Scientist: The target is a DUF1036 domain-containing protein from Paenibacillus: MGLSFRNNTSLTVYVAFAYYSSASCNQGSNPLIPWPSWYEAVGWYTINPGQTVEVLSGAVNNREIYYYAESTDRSLVWSGVNYLTLPQNAFKLCGGAGYCDAPLCRRLGLRKISIGNFRNYTVNIVSSNTQSQSKFLNVNTAVPGKNKNVGRSTSPIKGLRVVRPAAGRKSISKR

The starting design is a 71-residue minibinder: GLKEILEELKEVLEKSETEAEFRRELIKVAKKHDPSGMSPEEVFKYENMMSSVFFLFGEKLRETERRKRLQ

This is the structural model for those sequences.
């Protein structure tokens, strides 16, 4: 049981994701930010073509997951409108990196996924919408591009931009 | 709710002149609006707003430093 990302493209993909983790995150667990945070952000997973990587173990039902992905050559991006500042190098942080300048960090828009009742869930990363053909309700087909949330996003800060990843990224996927 | 938090964060961003002042005022907003009763989606929107304001304040400081050096 768990949350997995499957790379159903011909490109190597980097993935970062965020999930609610009040047990792992509290106000004192990230000294880089002065606000309480309950979301843990983790990256970068390197996922080769055809590979599936489990990023969370255990039942994932009723969780909301946020993720960002890009191909290593930057030709494809899977982004949304839920922004966090994330380190270029491998990281595991509550609430993200806080303030951190390029090139060490990027402000990236994450996509939201509501898992629902499924205890096991897979995000199937595809290179185009013509590959969208999952029969399973516990599989989310992720088509490249900027995906806007269905919910309201009230940002007080006009002009926020999706920043493309810098070259030279390091990865968590040492296993 | 989130709209009230957003308006308070805009004020903090606009009025704060130093990092110390910004951090103090941001902590006040965070303490006033305890997100423990929010849904996971609301918590992420809260964190998105906090992260955004923090990033933009950093840009404000760098722009201010640049202008002072040009004077």

How does it sit on the target?

Colleague: It has no reliable predicted placement, so its contacts are unknown. Every structure and outcome here is computed, and none is measured. The starting design is our first template, meaning the best design so far, on which each mutant is built and against which it is judged.

Scientist: Does the E41F mutant bind more tightly than the template?

Colleague: No, predicted binding is weaker. An acid on helix 3 becomes an aromatic ring, but neither design docks convincingly, so contacts cannot explain the drop.

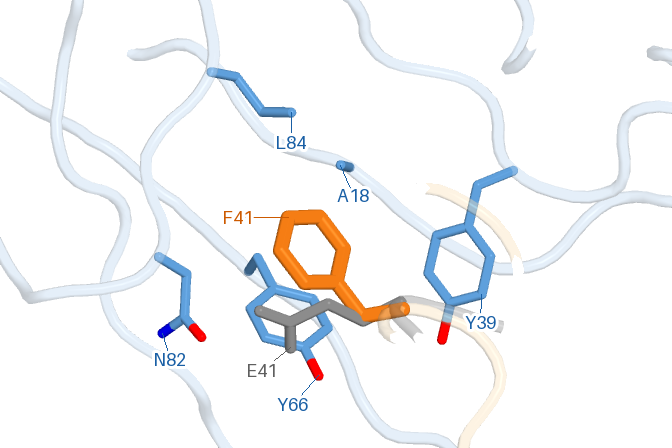
E41F near target Tyr39, Tyr66 and Leu84, with the old binder laid onto the new pose, the old side chain gray, the new orange and target residues blue. Throughout, dashed lines are the polar contacts of just the one model drawn; the discussion ignores those that don't recur across predictions.

Scientist: What is the expected affinity change for E47I/S51E?

Colleague: None to speak of, and the template stays. Helix 3 does acquire identifiable contacts: Ile47 rests against target Ser37 and Tyr39, while Glu51 meets target Leu84 and Gly96 and hydrogen-bonds to the Gly98 backbone. Plausible contacts alone need not improve a design.

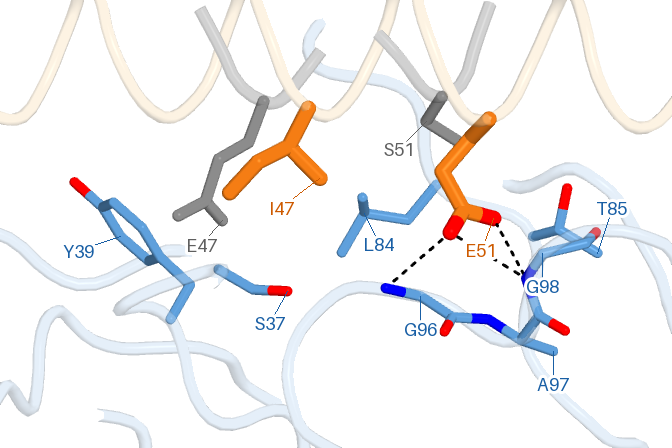
E47I/S51E with target Ser37, Tyr39, Leu84 and Gly98.

Scientist: Could L6R/S52W/L56M give the binder a tighter hold?

Colleague: No, the modelled hold is looser. Helix 1 gains a charge, and helix 3 a bulky ring and a methionine. The placement remains uncertain, leaving the cause open.

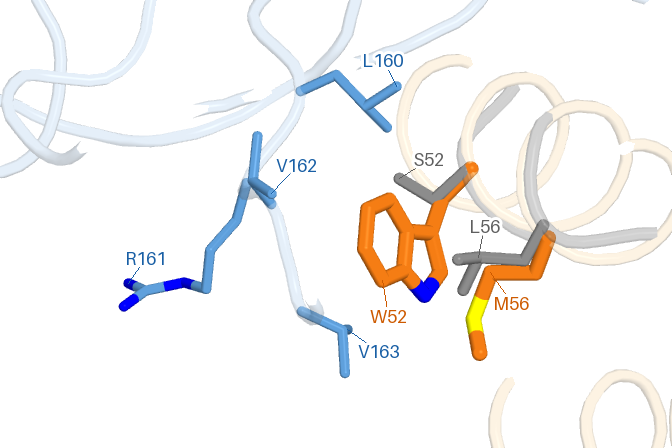
S52W/L56M near target Leu160 through Val163, with the old binder laid onto the new pose.

Scientist: Does E41R/E47M/M50W disrupt association?

Colleague: No, predicted association is about the same. Reversing one charge on helix 3, removing another and adding tryptophan still yields no dependable pose.

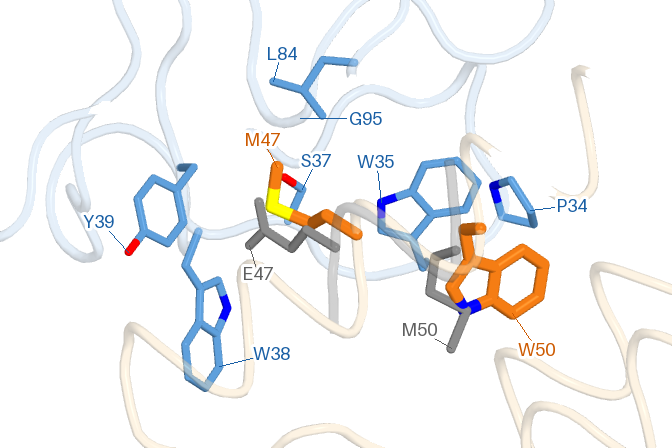
E47M/M50W with target Trp35, Ser37, Trp38 and Tyr39.

Scientist: Does E41W/F44K/S51V bind more tightly than the template?

Colleague: No, computed binding is weaker, so the starting design remains the template. On helix 3, an acid becomes a bulky ring, a ring becomes a positive charge, and serine gives way to a small hydrophobe. Neither design has a trustworthy placement, so contacts offer no explanation.

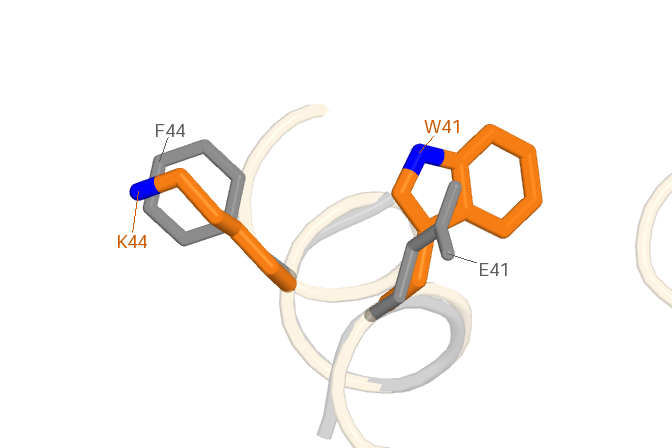
E41W/F44K, with the old binder laid onto the new pose and no target residue close enough to draw.

Scientist: How is E47I/N48S expected to change affinity?

Colleague: A large increase is predicted, and this mutant becomes the template. On the previously unplaced helix 3, Ile47 lies against target Ser37, Tyr39 and Gly95, and Ser48 hydrogen-bonds to the backbone of target Tyr83. A hydrophobe may suit that patch better than glutamate, with a short hydroxyl fitting beside the strand. Since E47I brings no gain alongside S51E, its partner seems to matter, but neither mutation is tested alone.

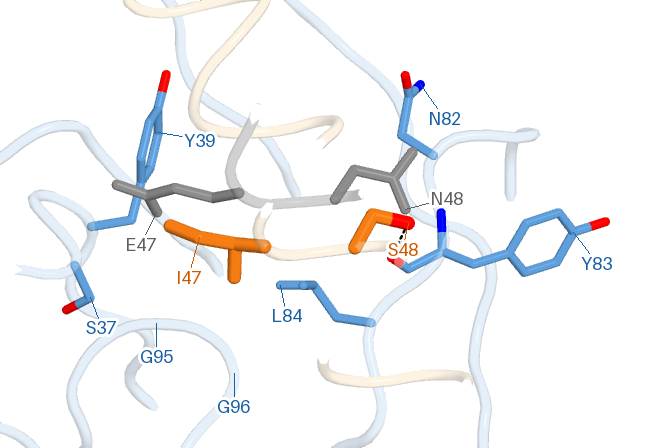
E47I/N48S with target Ser37, Tyr39, Tyr83 and Gly95.

Scientist: Could F54A tighten the hold?

Colleague: Yes, a tighter hold is predicted, and the mutation is carried forward. Phe54 on helix 3 touches target Leu32, Gly98 and Tyr99, whereas alanine keeps only Leu32. Binder Phe22 and Ile47 gain target Tyr99 and Trp35 respectively, though binder Arg23 loses Leu32. Removing the ring may let its neighbours settle against these loops.

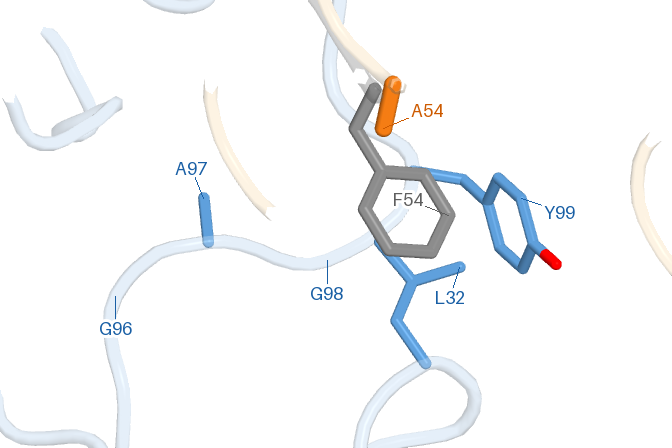
F54A with target Leu32, Gly98 and Tyr99.

Scientist: Does D34E/P35K/A54Q disrupt association?

Colleague: Yes, severe disruption is predicted. In the binder's loop, Pro35 leans on target Trp35 and Asp34 grazes it, but neither replacement keeps a lasting contact. Gln54 meets target Ile33 and Gly98 instead of Leu32. The binder shifts, and its Ala30 loses a backbone hydrogen bond to Trp35. Disturbance around that tryptophan is a plausible cause, though no single mutation can be blamed.

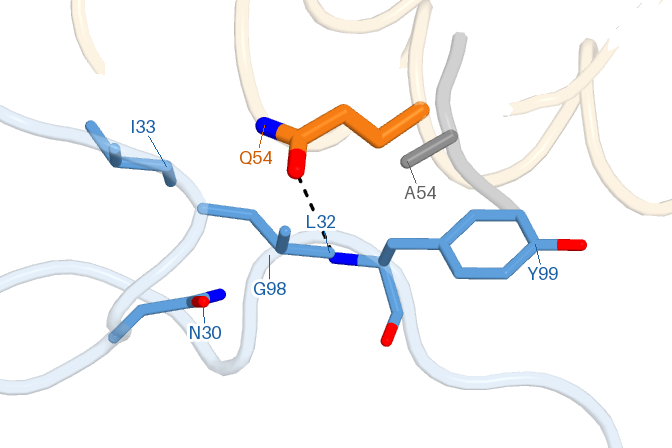
A54Q with target Leu32, Ile33 and Gly98.

Scientist: Does V43A bind more tightly than the template?

Colleague: No, modelled binding is far weaker. Val43 on helix 3 contacts target Trp38 and Tyr39, while alanine reaches only Trp38. Binder Phe22 also loses target Tyr99, although binder Met50 gains Trp35. A lone methyl group probably fills this aromatic patch too poorly.

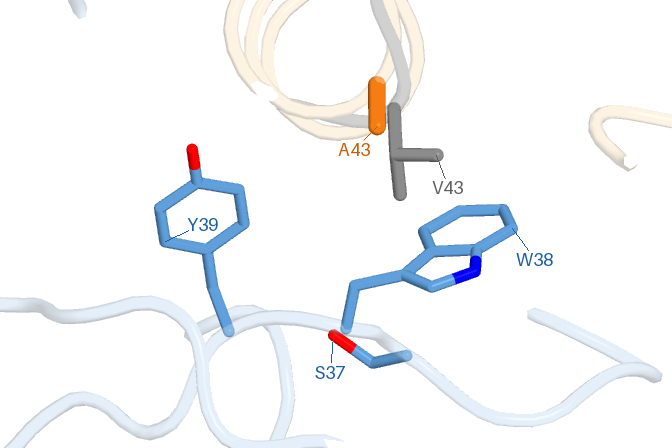
V43A with target Ser37, Trp38 and Tyr39.

Scientist: What affinity change is expected for V43L/M50F/S51T?

Colleague: A predicted increase, and all three helix 3 mutations join the template. Met50 only brushes target Leu32, whereas Phe50 sits against Leu32 and Ile33. Thr51 trades serine's hydrogen bonds with target Thr85 for contact with Leu32. Leu43 keeps target Trp38 and loses Tyr39, as alanine does, but offers more bulk. Binder Ile27 and Ala30 also gain target Ile33. Better coverage of this hydrophobic loop may outweigh the losses, though the credit belongs to the set.

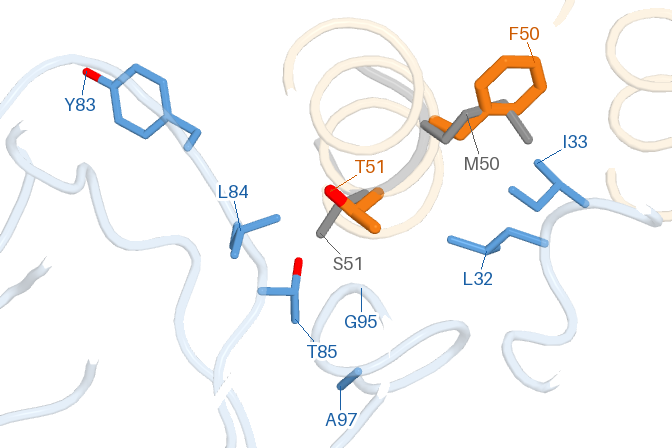
M50F/S51T with target Leu32, Ile33 and Thr85.

Scientist: Could A30H give a tighter hold?

Colleague: No, a much looser one is predicted. Ala30 on helix 2 nestles against target Ile33 and makes a backbone hydrogen bond to Trp35. Histidine instead presses against Trp35, the pose moves, and binder Phe22, Arg23 and Leu26 all lose target Tyr99. Despite new contacts elsewhere, the ring seems too large for this close approach.

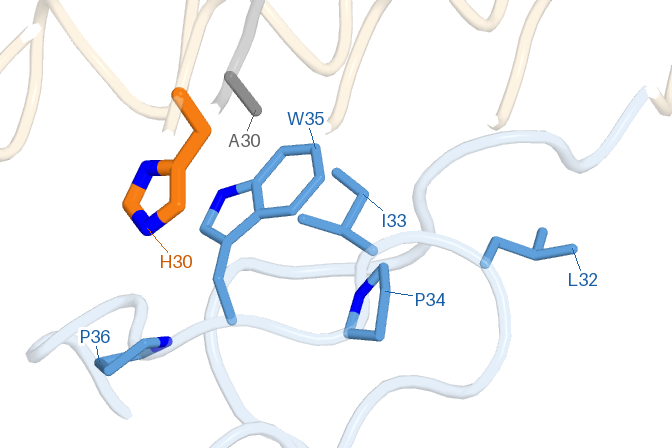
A30H with target Ile33, Pro34 and Trp35.

Scientist: Does R23L disrupt association?

Colleague: Yes, heavily, according to the prediction. Arg23 on helix 2 lies against target Tyr99, and the mutant has no reliable placement. Arginine's reach and flat, charged tip may suit that ring in a way leucine cannot.

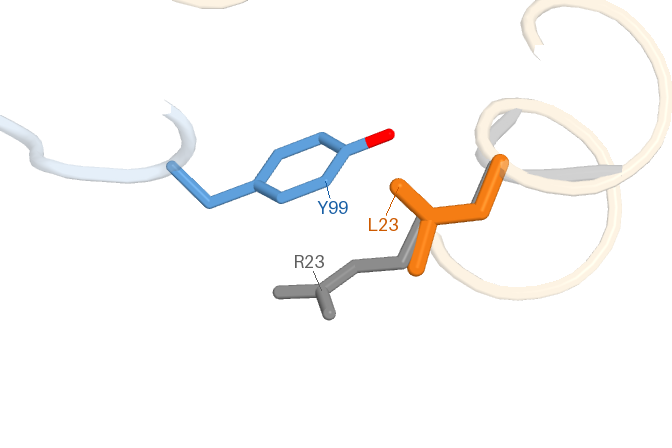
R23L beside target Tyr99, with the mutant laid onto the template's pose.

Scientist: Does F55L bind more tightly?

Colleague: No, computed binding is far weaker. Phe55 on helix 3 spans target Thr85, Asp101, Cys105, Arg106 and Arg107, and with leucine the docking becomes uncertain. The site apparently needs a broad ring as well as hydrophobicity.

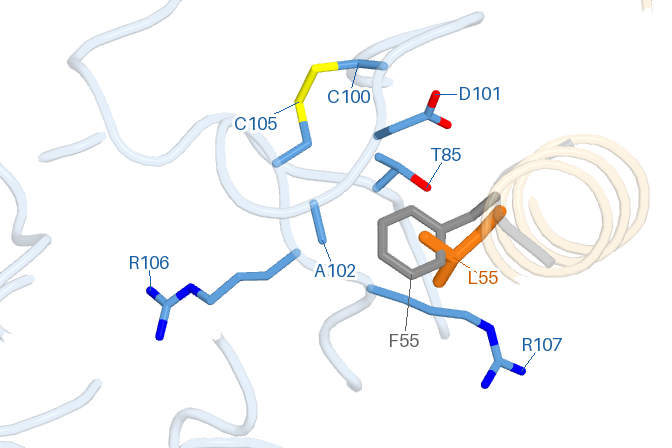
F55L near target Thr85, Asp101, Cys105 and Arg107, with the mutant laid onto the template's pose.

Scientist: What should I27W/P35F/Y46V do to affinity?

Colleague: A large decrease is expected, with no clear pose. In the template, Ile27 on helix 2 meets target Ile33 and Pro34, and Pro35 meets target Trp35. Tyr46 on helix 3 touches Ile33 and hydrogen-bonds to Trp35. Enlarging two side chains and shrinking the third probably spoils the fit around this loop, but their effects cannot be separated.

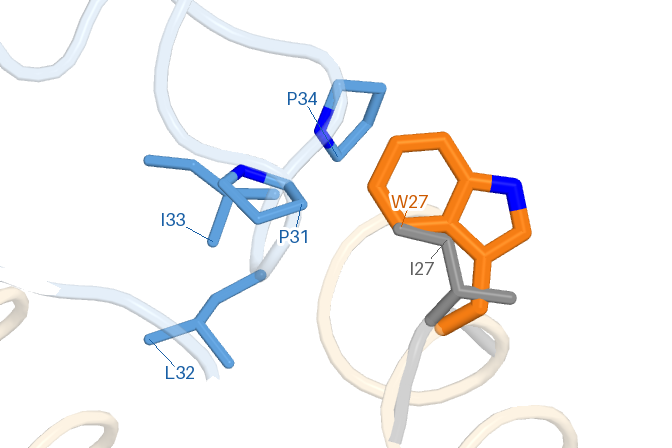
I27W near target Ile33 and Pro34, with the mutant laid onto the template's pose.

Scientist: Could D34Y strengthen the hold?

Colleague: No, the predicted hold is far looser. Asp34 in the binder's loop touches target Trp35, while tyrosine finds no consistent partner. Binder Ala30 loses its hydrogen bond to Trp35, and binder Tyr46 its packing there. The small aspartate may help shape the binder around that ring.

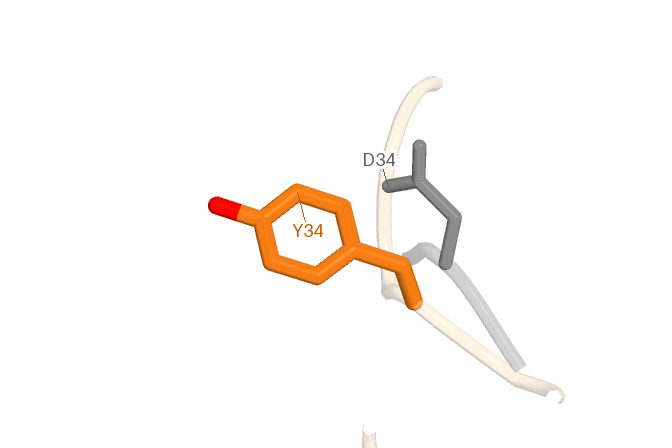
D34Y, with the old binder laid onto the new pose and no target residue close enough to draw.

Scientist: Does P40M/R62L disrupt association?

Colleague: Yes, modelled association suffers greatly, and the placement becomes uncertain. On helix 3, Pro40 contacts target Tyr20 and makes a backbone hydrogen bond to Tyr39, while Arg62 only skims target Ala102. Losing proline's rigidity is a reasonable suspect, but it is not tested separately.

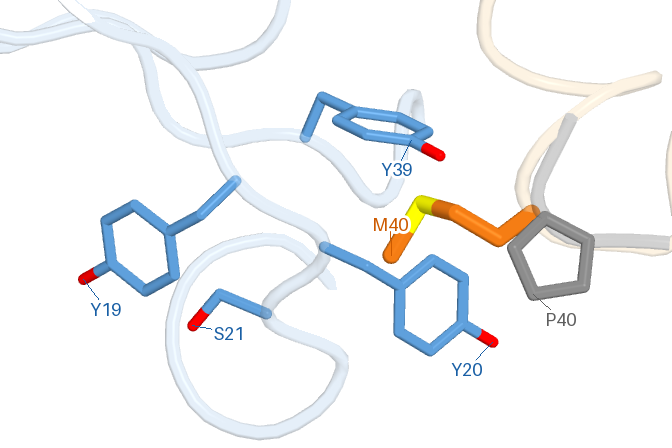
P40M near target Tyr20 and Tyr39, with the mutant laid onto the template's pose.

Scientist: Does D34G/F44L bind more tightly?

Colleague: No, it is predicted to bind far more weakly, and no dependable pose remains. Phe44 on helix 3 sits among target Tyr39, Tyr66, Asn82 and Leu84, a space leucine may underfill. Glycine removes the binder's Asp34 side chain from beside target Trp35 and may loosen the loop. Either could be responsible.

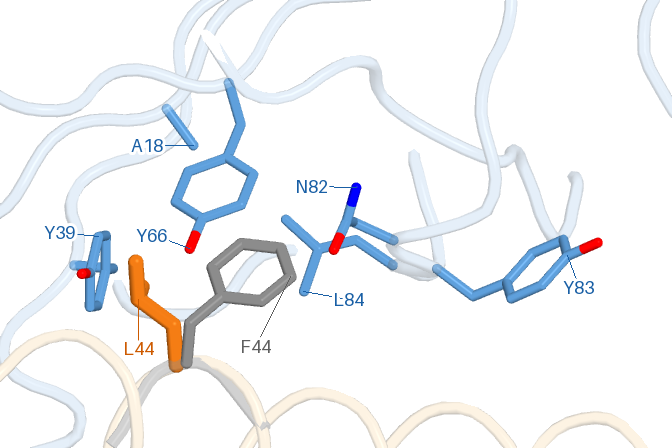
F44L near target Tyr39, Tyr66, Asn82 and Leu84, with the mutant laid onto the template's pose.

Scientist: What is the expected affinity change for R23M/Y46F?

Colleague: A large predicted decrease, without a settled placement. Methionine removes the charge beside target Tyr99, and phenylalanine lacks the hydroxyl for hydrogen-bonding to target Trp35. Both losses may matter, but neither is isolated.

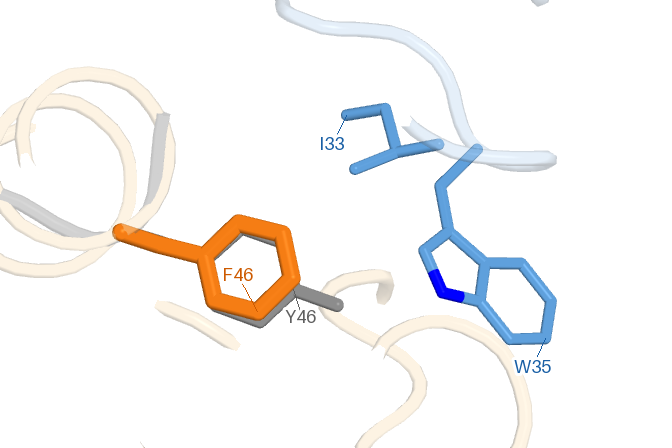
Y46F near target Ile33 and Trp35, with the mutant laid onto the template's pose.

Scientist: Which design is best overall?

Colleague: The one carrying V43L/E47I/N48S/M50F/S51T/F54A, which has a confidently modelled interface and far better predicted binding than the start: GLKEILEELKEVLEKSETEAEFRRELIKVAKKHDPSGMSPEELFKYISMFTSVAFLFGEKLRETERRKRLQ

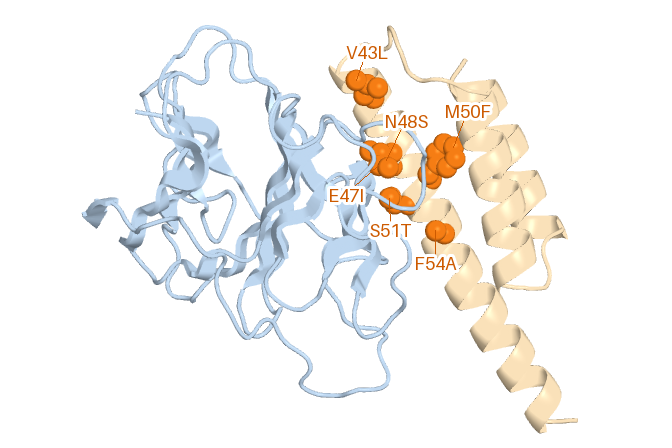
The final complex, with the target pale blue, the binder pale orange and side chains that differ from the start as orange spheres.

Scientist: What does this target want from a binder?

Colleague: The predictions favor hydrophobic cover for the target's Leu32 to Tyr39 stretch, supplied by binder Ile27, Leu43, Ile47 and Phe50. They favor aromatic rings at binder positions 44 and 55, arginine at 23 against target Tyr99, and small side chains at 30 and 54. In the preferred design, binder Ser48 hydrogen-bonds to a target strand, while binder Ala30, Asp34, Pro35 and Tyr46 surround target Trp35.

Several of those preferences rest on combined mutations. The clearest predicted warnings come from single ones: avoid bulky rings at binder positions 30, 34 and 54, alanine at 43, and leucine in place of Arg23 or Phe55.